Minibinder design against a Clostridia PD(D/E)XK endonuclease domain-containing protein

A site that mixes nonpolar side chains, exposed backbone groups and charged residues asks a binder to cover greasy surface without stranding polar atoms away from water. The target here, a PD(D/E)XK endonuclease domain-containing protein from Clostridia, presents such a site on several strands and their neighbouring loops and helices. All structures and outcomes below are computed predictions, and none is a measurement.

Target sequence: MSSNINFNTENEMINEARHILSGMGITSFLGVPCFSRCIDLVLSIDNKLIAIEFKLHDWRRGMIQAEHHLVAVDFSYVCLPAKSVTEKMQNMFVKSDVGLMMFTVNGKSPFKIIFPAKPSKKKWDIGERWLRKALETGVAR

Starting binder, 64 residues: NLQLEASKVLQRAQRGELTKKQAFRKFAEIMKKAGFTEEEIESMFKVYLKFNPHGFKPENEEEQ

Binder helix 1 runs along target K112 to K118 and reaches target Q90 and V94. Binder helix 3 crosses a strand surface that includes target I45, I50 and F75. Mutations always refer to the binder, and each design is made from and compared with the baseline, the best design so far.

Design 1. F36L changes a loop residue lying against target K118 and P119, and V47W changes a helix 3 residue resting on target I50 and F75. Checked in silico, the pair looks like a downgrade and is dropped. The variant cannot be placed reliably on the target. Tryptophan may be too bulky for the valine's space, or leucine may cover less than the ring does, but the effects cannot be separated.

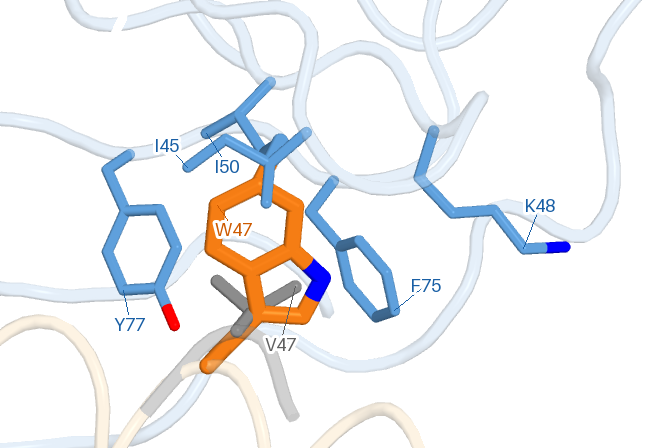
V47W beside target I45, I50, F75 and Y77, with the old side chain in gray, the new one in orange and target residues in blue. Throughout, dashed lines are the polar contacts of just the one model drawn; the text counts only contacts that most of the models share.

Design 2. S7D replaces a helix 1 serine that touches target F115 and hydrogen-bonds to the backbone of target I114. F51V replaces a helix 3 ring nestled among target L21, L43, I45, I52, M101, F111 and I113. With both installed, the binder is predicted to be far inferior, and the baseline stands. No dependable pose emerges. Valine probably leaves the nonpolar pocket underfilled, though the new charge may also contribute.

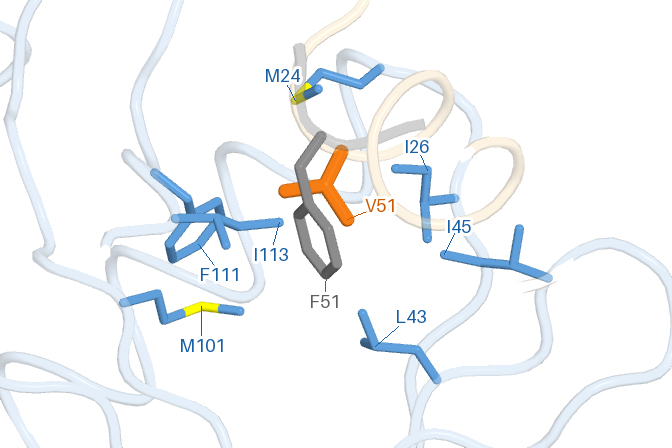
F51V among target L43, I45, M101, F111 and I113.

Design 3. M44V shortens a helix 3 side chain that meets target F75 and P119, while N52F enlarges a loop residue that only grazes target S109, F111 and I113. For this pair, the model expects binding to fall sharply, so neither is kept. The binder's position becomes uncertain. Valine lacks methionine's reach and suits a helix less well, which could explain the loss, as could crowding by the added ring.

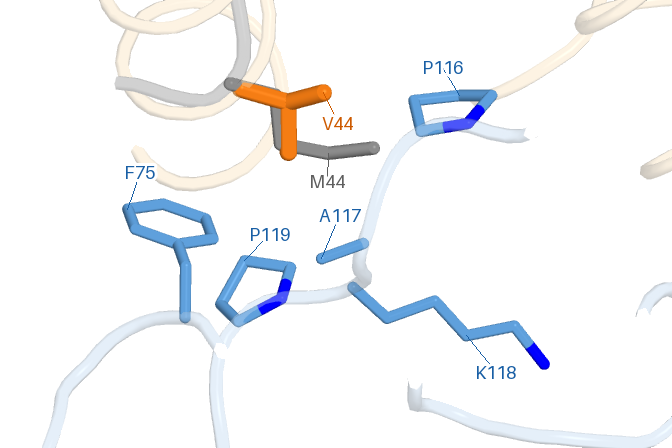
M44V near target F75, P116, K118 and P119.

Design 4. One change, Q3M, is made in helix 1, where the glutamine lies against target V94 and K118. The predicted outcome for binding is a decline, and the mutation is discarded. With no trustworthy pose, contacts cannot explain the result. It does suggest that a flexible, more hydrophobic chain is not enough to improve this position.

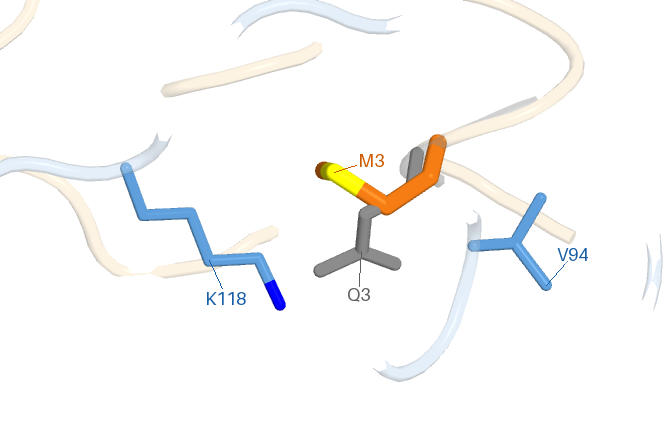
Q3M beside target V94 and K118.

Design 5. S7R and Y48R put arginines into helices 1 and 3. Binder S7 contacts target F115 and the I114 backbone, and binder Y48 leans on target I113. With these mutations, the prediction is that the binder may well bind less avidly, and the baseline is retained. The model settles on no clear arrangement. Either long cationic chain could be awkward against these nonpolar neighbours, particularly with target lysines nearby.

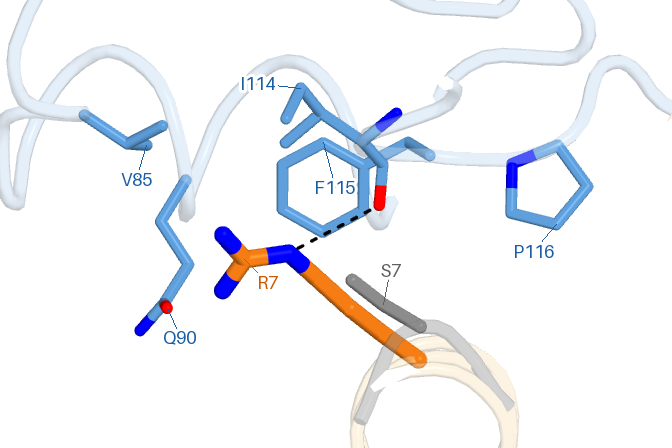
S7R near target Q90, I114, F115 and P116.

Design 6. Q3Y puts an aromatic ring in place of the helix 1 glutamine that contacts target V94 and K118. Judged against the baseline, the variant's predicted hold is far firmer, and it becomes the new baseline. Binder Y3 keeps both contacts, adds target F115 and P116, and hydrogen-bonds to the P116 backbone. Binder L4 gains target V94, binder F27 gains target P116, and the hydrogen bond to the target I114 backbone passes from binder S7 to Q11. Given the result with methionine, the likely advantage is a broad, rigid ring tipped with a hydrogen-bonding group.

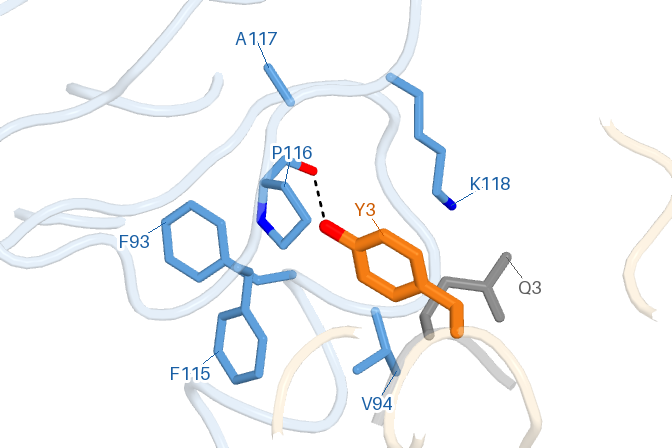
Q3Y among target V94, F115, P116 and K118.

Design 7. V47N places a small amide in helix 3 where valine covers target I50 and F75. Checked in silico, it looks like a major downgrade and is not carried forward. The binder adopts a different pose, with its N47 against target W124. Asparagine is close to valine in size, so the probable cost is burying a polar group on a patch that offers it little hydrogen bonding.

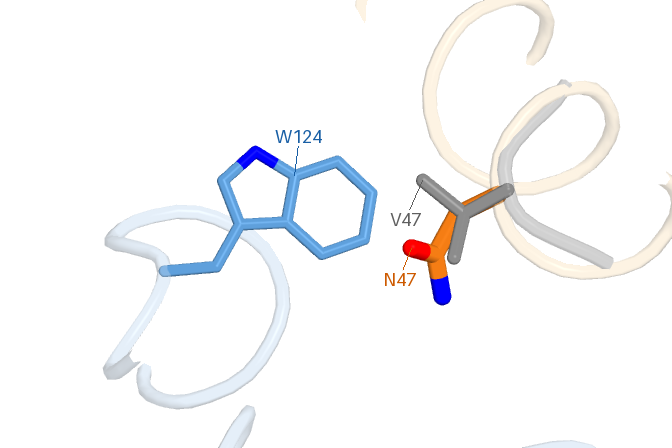
V47N beside target W124, with the old binder laid onto the variant's pose.

Design 8. S43D is combined with V47N, one turn along helix 3. Both original residues touch target F75, and the valine also touches target I50. With the pair installed, the binder is expected to prove much inferior, leaving the baseline unchanged. No reliable complex is found. V47N is very damaging alone, so this says little about the aspartate.

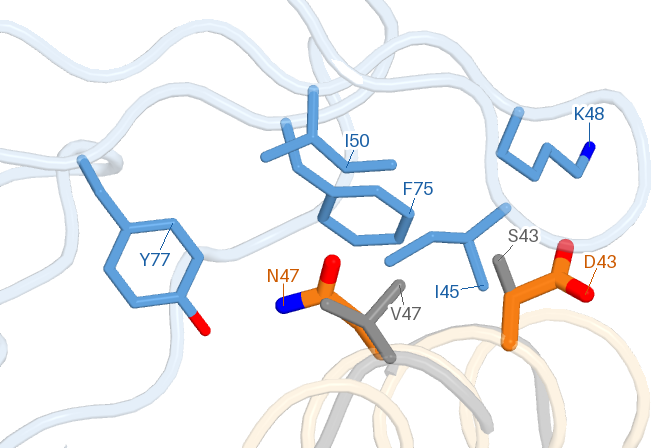
V47N and S43D near target K48, I50 and F75, with the variant laid onto the earlier design's pose.

Design 9. N52K alters the loop after helix 3, where the baseline's asparagine hydrogen-bonds to target S109. The model expects binding to fall steeply, and the asparagine stays. The variant has no well-defined placement. Lysine is longer and charged, so it plausibly cannot reproduce the short polar link, and it may be repelled by target lysines in that stretch.

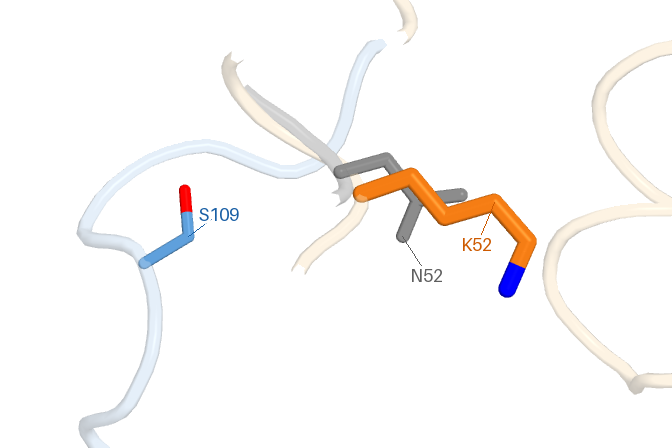
N52K beside target S109.

Design 10. Two adjacent changes are made in helix 3, S43T and M44A. The serine touches target F75, while the methionine now spans target F75, P116, K118 and P119. The computed outcome for binding is a large decline, and both are rejected. The pose is unresolved. Alanine would give up most of methionine's packing, a reading consistent with design 3, although neither design changes binder M44 alone.

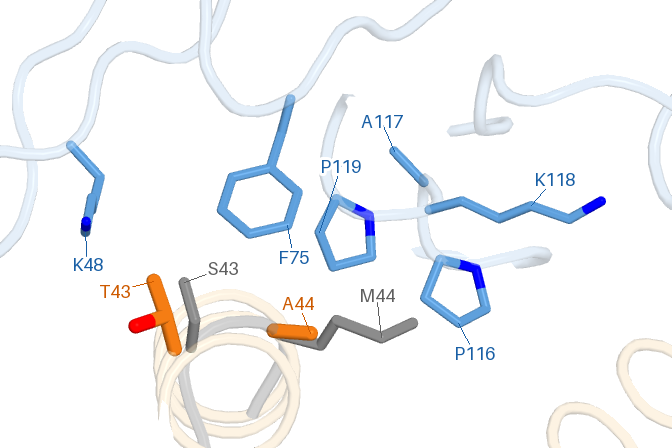
M44A and S43T near target F75, P116, K118 and P119.

Design 11. Q11M removes the helix 1 amide that hydrogen-bonds to the backbone of target I114. With this mutation, the modelled binder may well bind less avidly, so glutamine is kept. Binder M11 only brushes target I114. Binder N52 gains a hydrogen bond to the target I113 backbone, and binder P53 loses contact with target M24. Methionine has a similar length but cannot donate a hydrogen bond, which probably accounts for the loss.

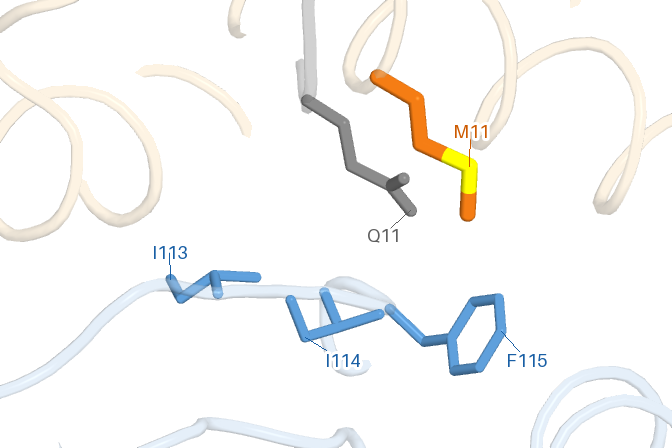
Q11M alongside target I113, I114 and F115.

Design 12. F36Y and H54D change two loop residues, which in the baseline touch target K118 and K108, respectively. The variant's computed hold on the target is firmer than the baseline's, and both mutations are carried forward with Q3Y. Binder Y36 rests on target P119, binder D54 has no lasting partner, and binder M44 loses target K118. Aromatic rings pack well on proline, and extra negative charge might suit a site bordered by lysines, but neither mutation can take the credit alone.

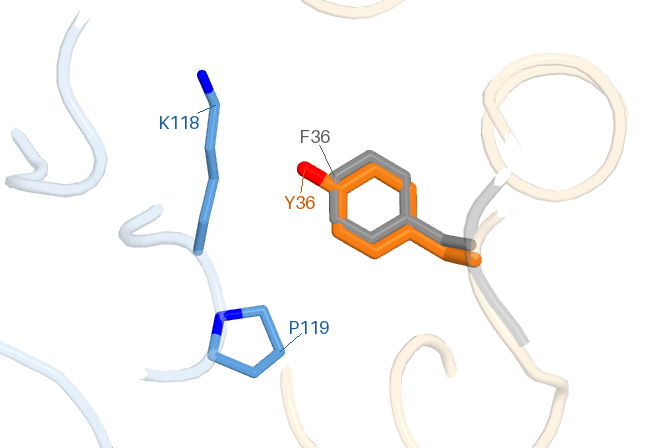
F36Y beside target K118 and P119.

Design 13. S7T adds a methyl group to the helix 1 serine next to target F115. Checked in silico, it looks like a wash and is not adopted. Binder T7 still meets target F115. Binder S43, F51 and N52 pick up target K48, I45 and K112, respectively, but helix 1 gives up other contacts with target F115, P116 and the I114 backbone. The gains and losses appear to cancel.

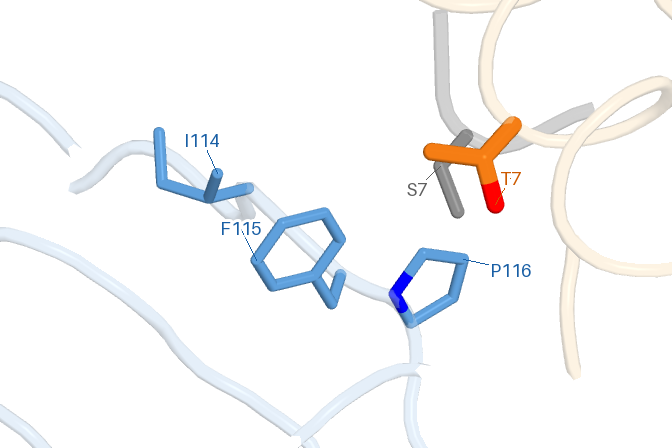
S7T alongside target I114, F115 and P116.

Design 14. D54Q neutralizes a loop residue that has no consistent contact with the target. With it installed, the binder is predicted to be equivalent, and the baseline keeps aspartate. Glutamine finds no steady partner either. The negative charge therefore seems dispensable, which points to the tyrosine or the removal of histidine as the source of the gain in design 12.

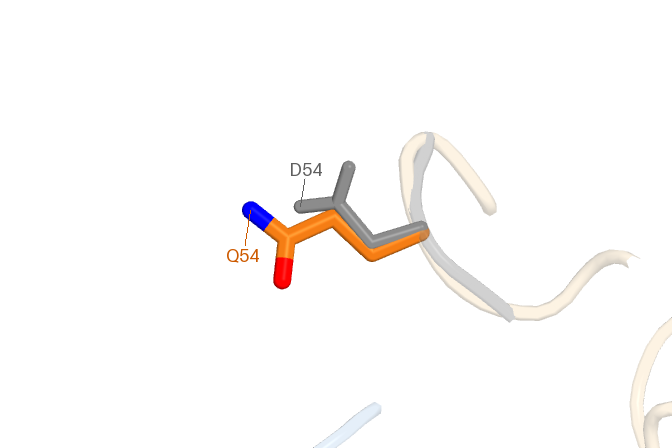
D54Q, with no target residue close enough to be drawn.

Design 15. V47E and K50E put two acids on helix 3, where the valine sits on target I50 and F75 and the lysine lies along target I26 and I45. The model expects binding to fall a long way, and the pair is dropped. Binder E47 keeps the valine's neighbours, while binder E50 retains only target I45. Among other shifts, binder S43 leaves target F75 and binder Q14 loses its hydrogen bond to the target F111 backbone. A carboxylate pressed onto nonpolar surface at position 47 is the likelier problem, in line with V47N, though it is not isolated here.

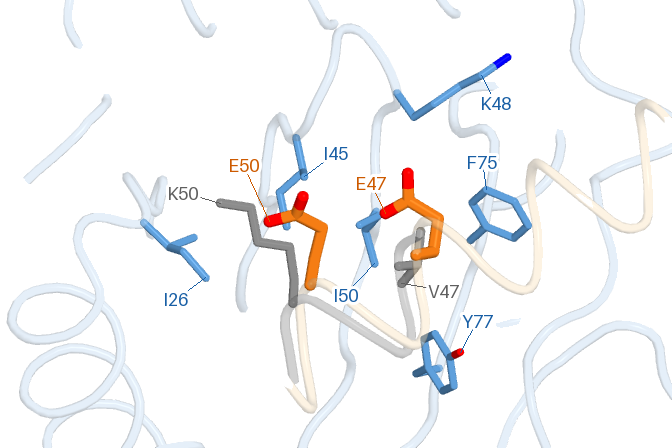
V47E and K50E among target I26, I45, I50 and F75.

Design 16. A conservative change, V47I, is made to the helix 3 valine on target I50 and F75. The predicted outcome for binding is essentially no change, so valine remains. Isoleucine covers the same residues. Binder F51 gains target M24, I26 and I45, while binder Y3 and S7 lose target F115 and binder Q11 loses its bond to the target backbone. The patch apparently accepts a slightly larger aliphatic group without rewarding it.

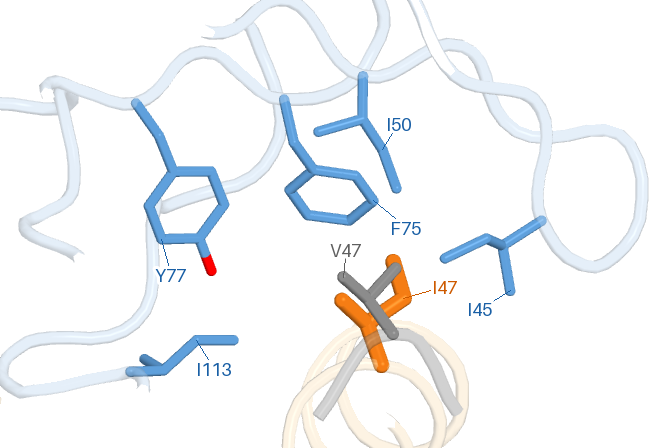
V47I near target I45, I50, F75 and Y77.

Design 17. K50S trims the helix 3 lysine that lies across target I26 and I45. By prediction, the binder may well bind just as before, and the baseline is unchanged. Binder S50 touches only target I45, and binder Q14 trades its hydrogen bond to the target F111 backbone for packing against target I113. Neither the length nor the positive charge of lysine seems necessary.

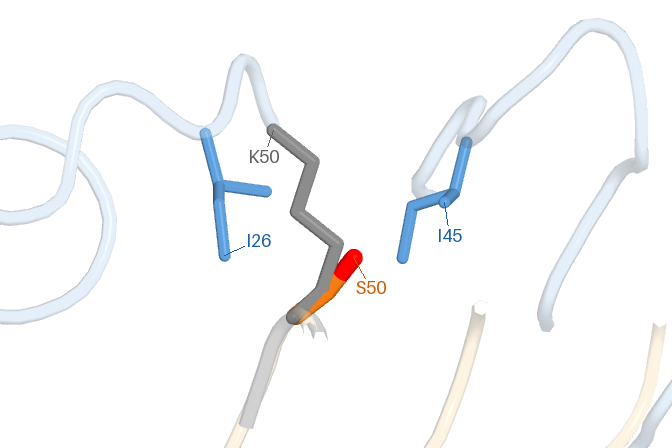
K50S beside target I26 and I45.

Design 18. K50Y swaps the same lysine, on target I26 and I45, for a ring. Judged against the baseline, the variant's modelled hold is neither firmer nor looser, and lysine stays. Tyrosine keeps both contacts. Binder F51 and N52 gain contacts with target I45, K112 and I113, while helix 1 loses its links to target F115 and the I114 backbone. Since small, aromatic and cationic residues fare alike, this position probably contributes little.

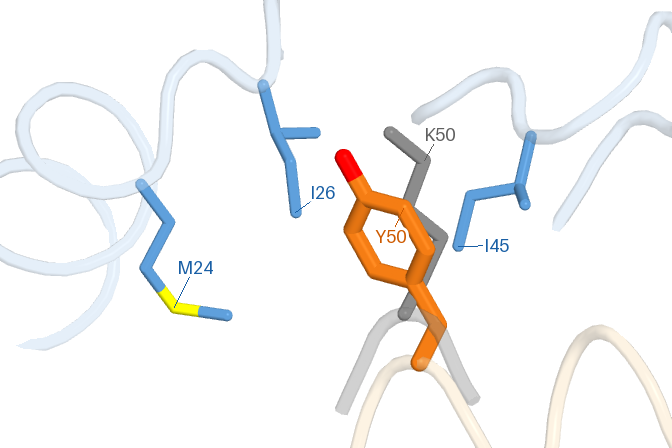
K50Y near target M24, I26 and I45.

Design 19. F51Y adds a hydroxyl to the helix 3 ring enclosed by target L21, L43, M101, F111 and I113. Checked in silico, it looks like a severe downgrade and is rejected. Binder Y51 loses target L21, gains target I45 and Y77, and makes a backbone hydrogen bond to target S109. Elsewhere, binder L4 and K46 lose packing with target V94 and D46, and binder Q14 loses its bond to the target F111 backbone. The hydroxyl is probably costly to bury in this oily pocket and may unsettle the ring.

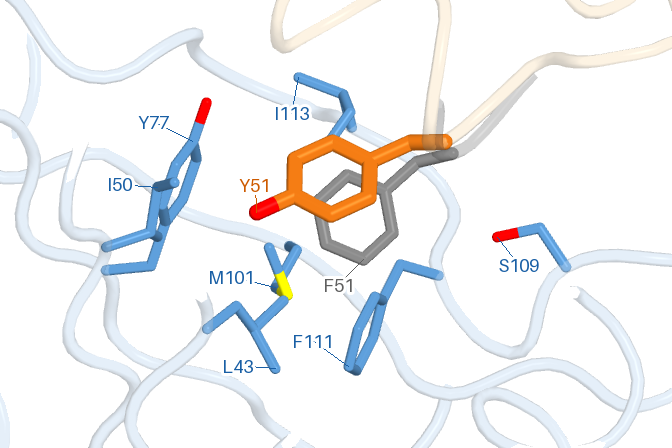
F51Y among target L43, Y77, M101, S109, F111 and I113.

The best overall is design 12, which carries Q3Y, F36Y and H54D. It is predicted to bind far better than the starting binder, and its interface is modelled with confidence.

Final binder sequence: NLYLEASKVLQRAQRGELTKKQAFRKFAEIMKKAGYTEEEIESMFKVYLKFNPDGFKPENEEEQ

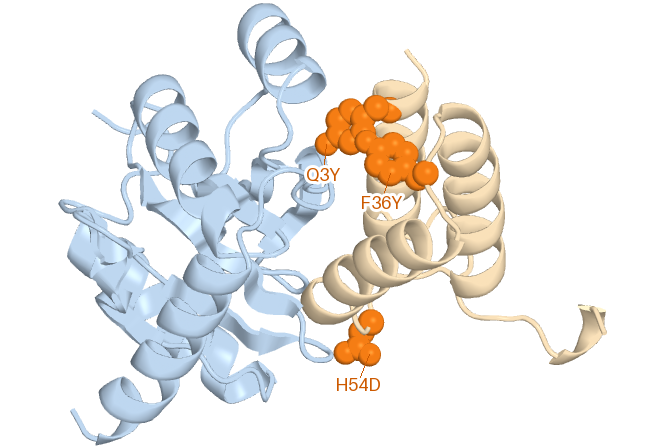
The whole final complex, with the target in pale blue, the binder in pale orange and the side chains that differ from the start as orange spheres.

The predictions favor a binder with a nonpolar face on helix 3. Binder position 51 suits phenylalanine, in the pocket around target L43, M101 and F111, and position 47 suits valine or isoleucine over target I50 and F75. A long nonpolar chain such as methionine appears useful at binder position 44, though that evidence comes only from paired mutations.

Around this core, they favor well-placed hydrogen bonds: binder Y3 to the target P116 backbone, with its ring packed against the nearby side chains, binder Q11 to the target I114 backbone, and binder N52 to target S109, although that last bond is not among the final model's main contacts. Binder Y36 is supported only in combination with H54D. There is latitude at binder positions 7 (serine or threonine), 50 (lysine, serine or tyrosine) and 54 (aspartate or glutamine).

On the binder, the predictions disfavor a hydroxyl on the ring at 51, asparagine at 47, lysine at 52 and methionine at 3 or 11. Paired mutations also caution against charge or great bulk at 47, charge at 7, and shorter side chains at 44 or 51.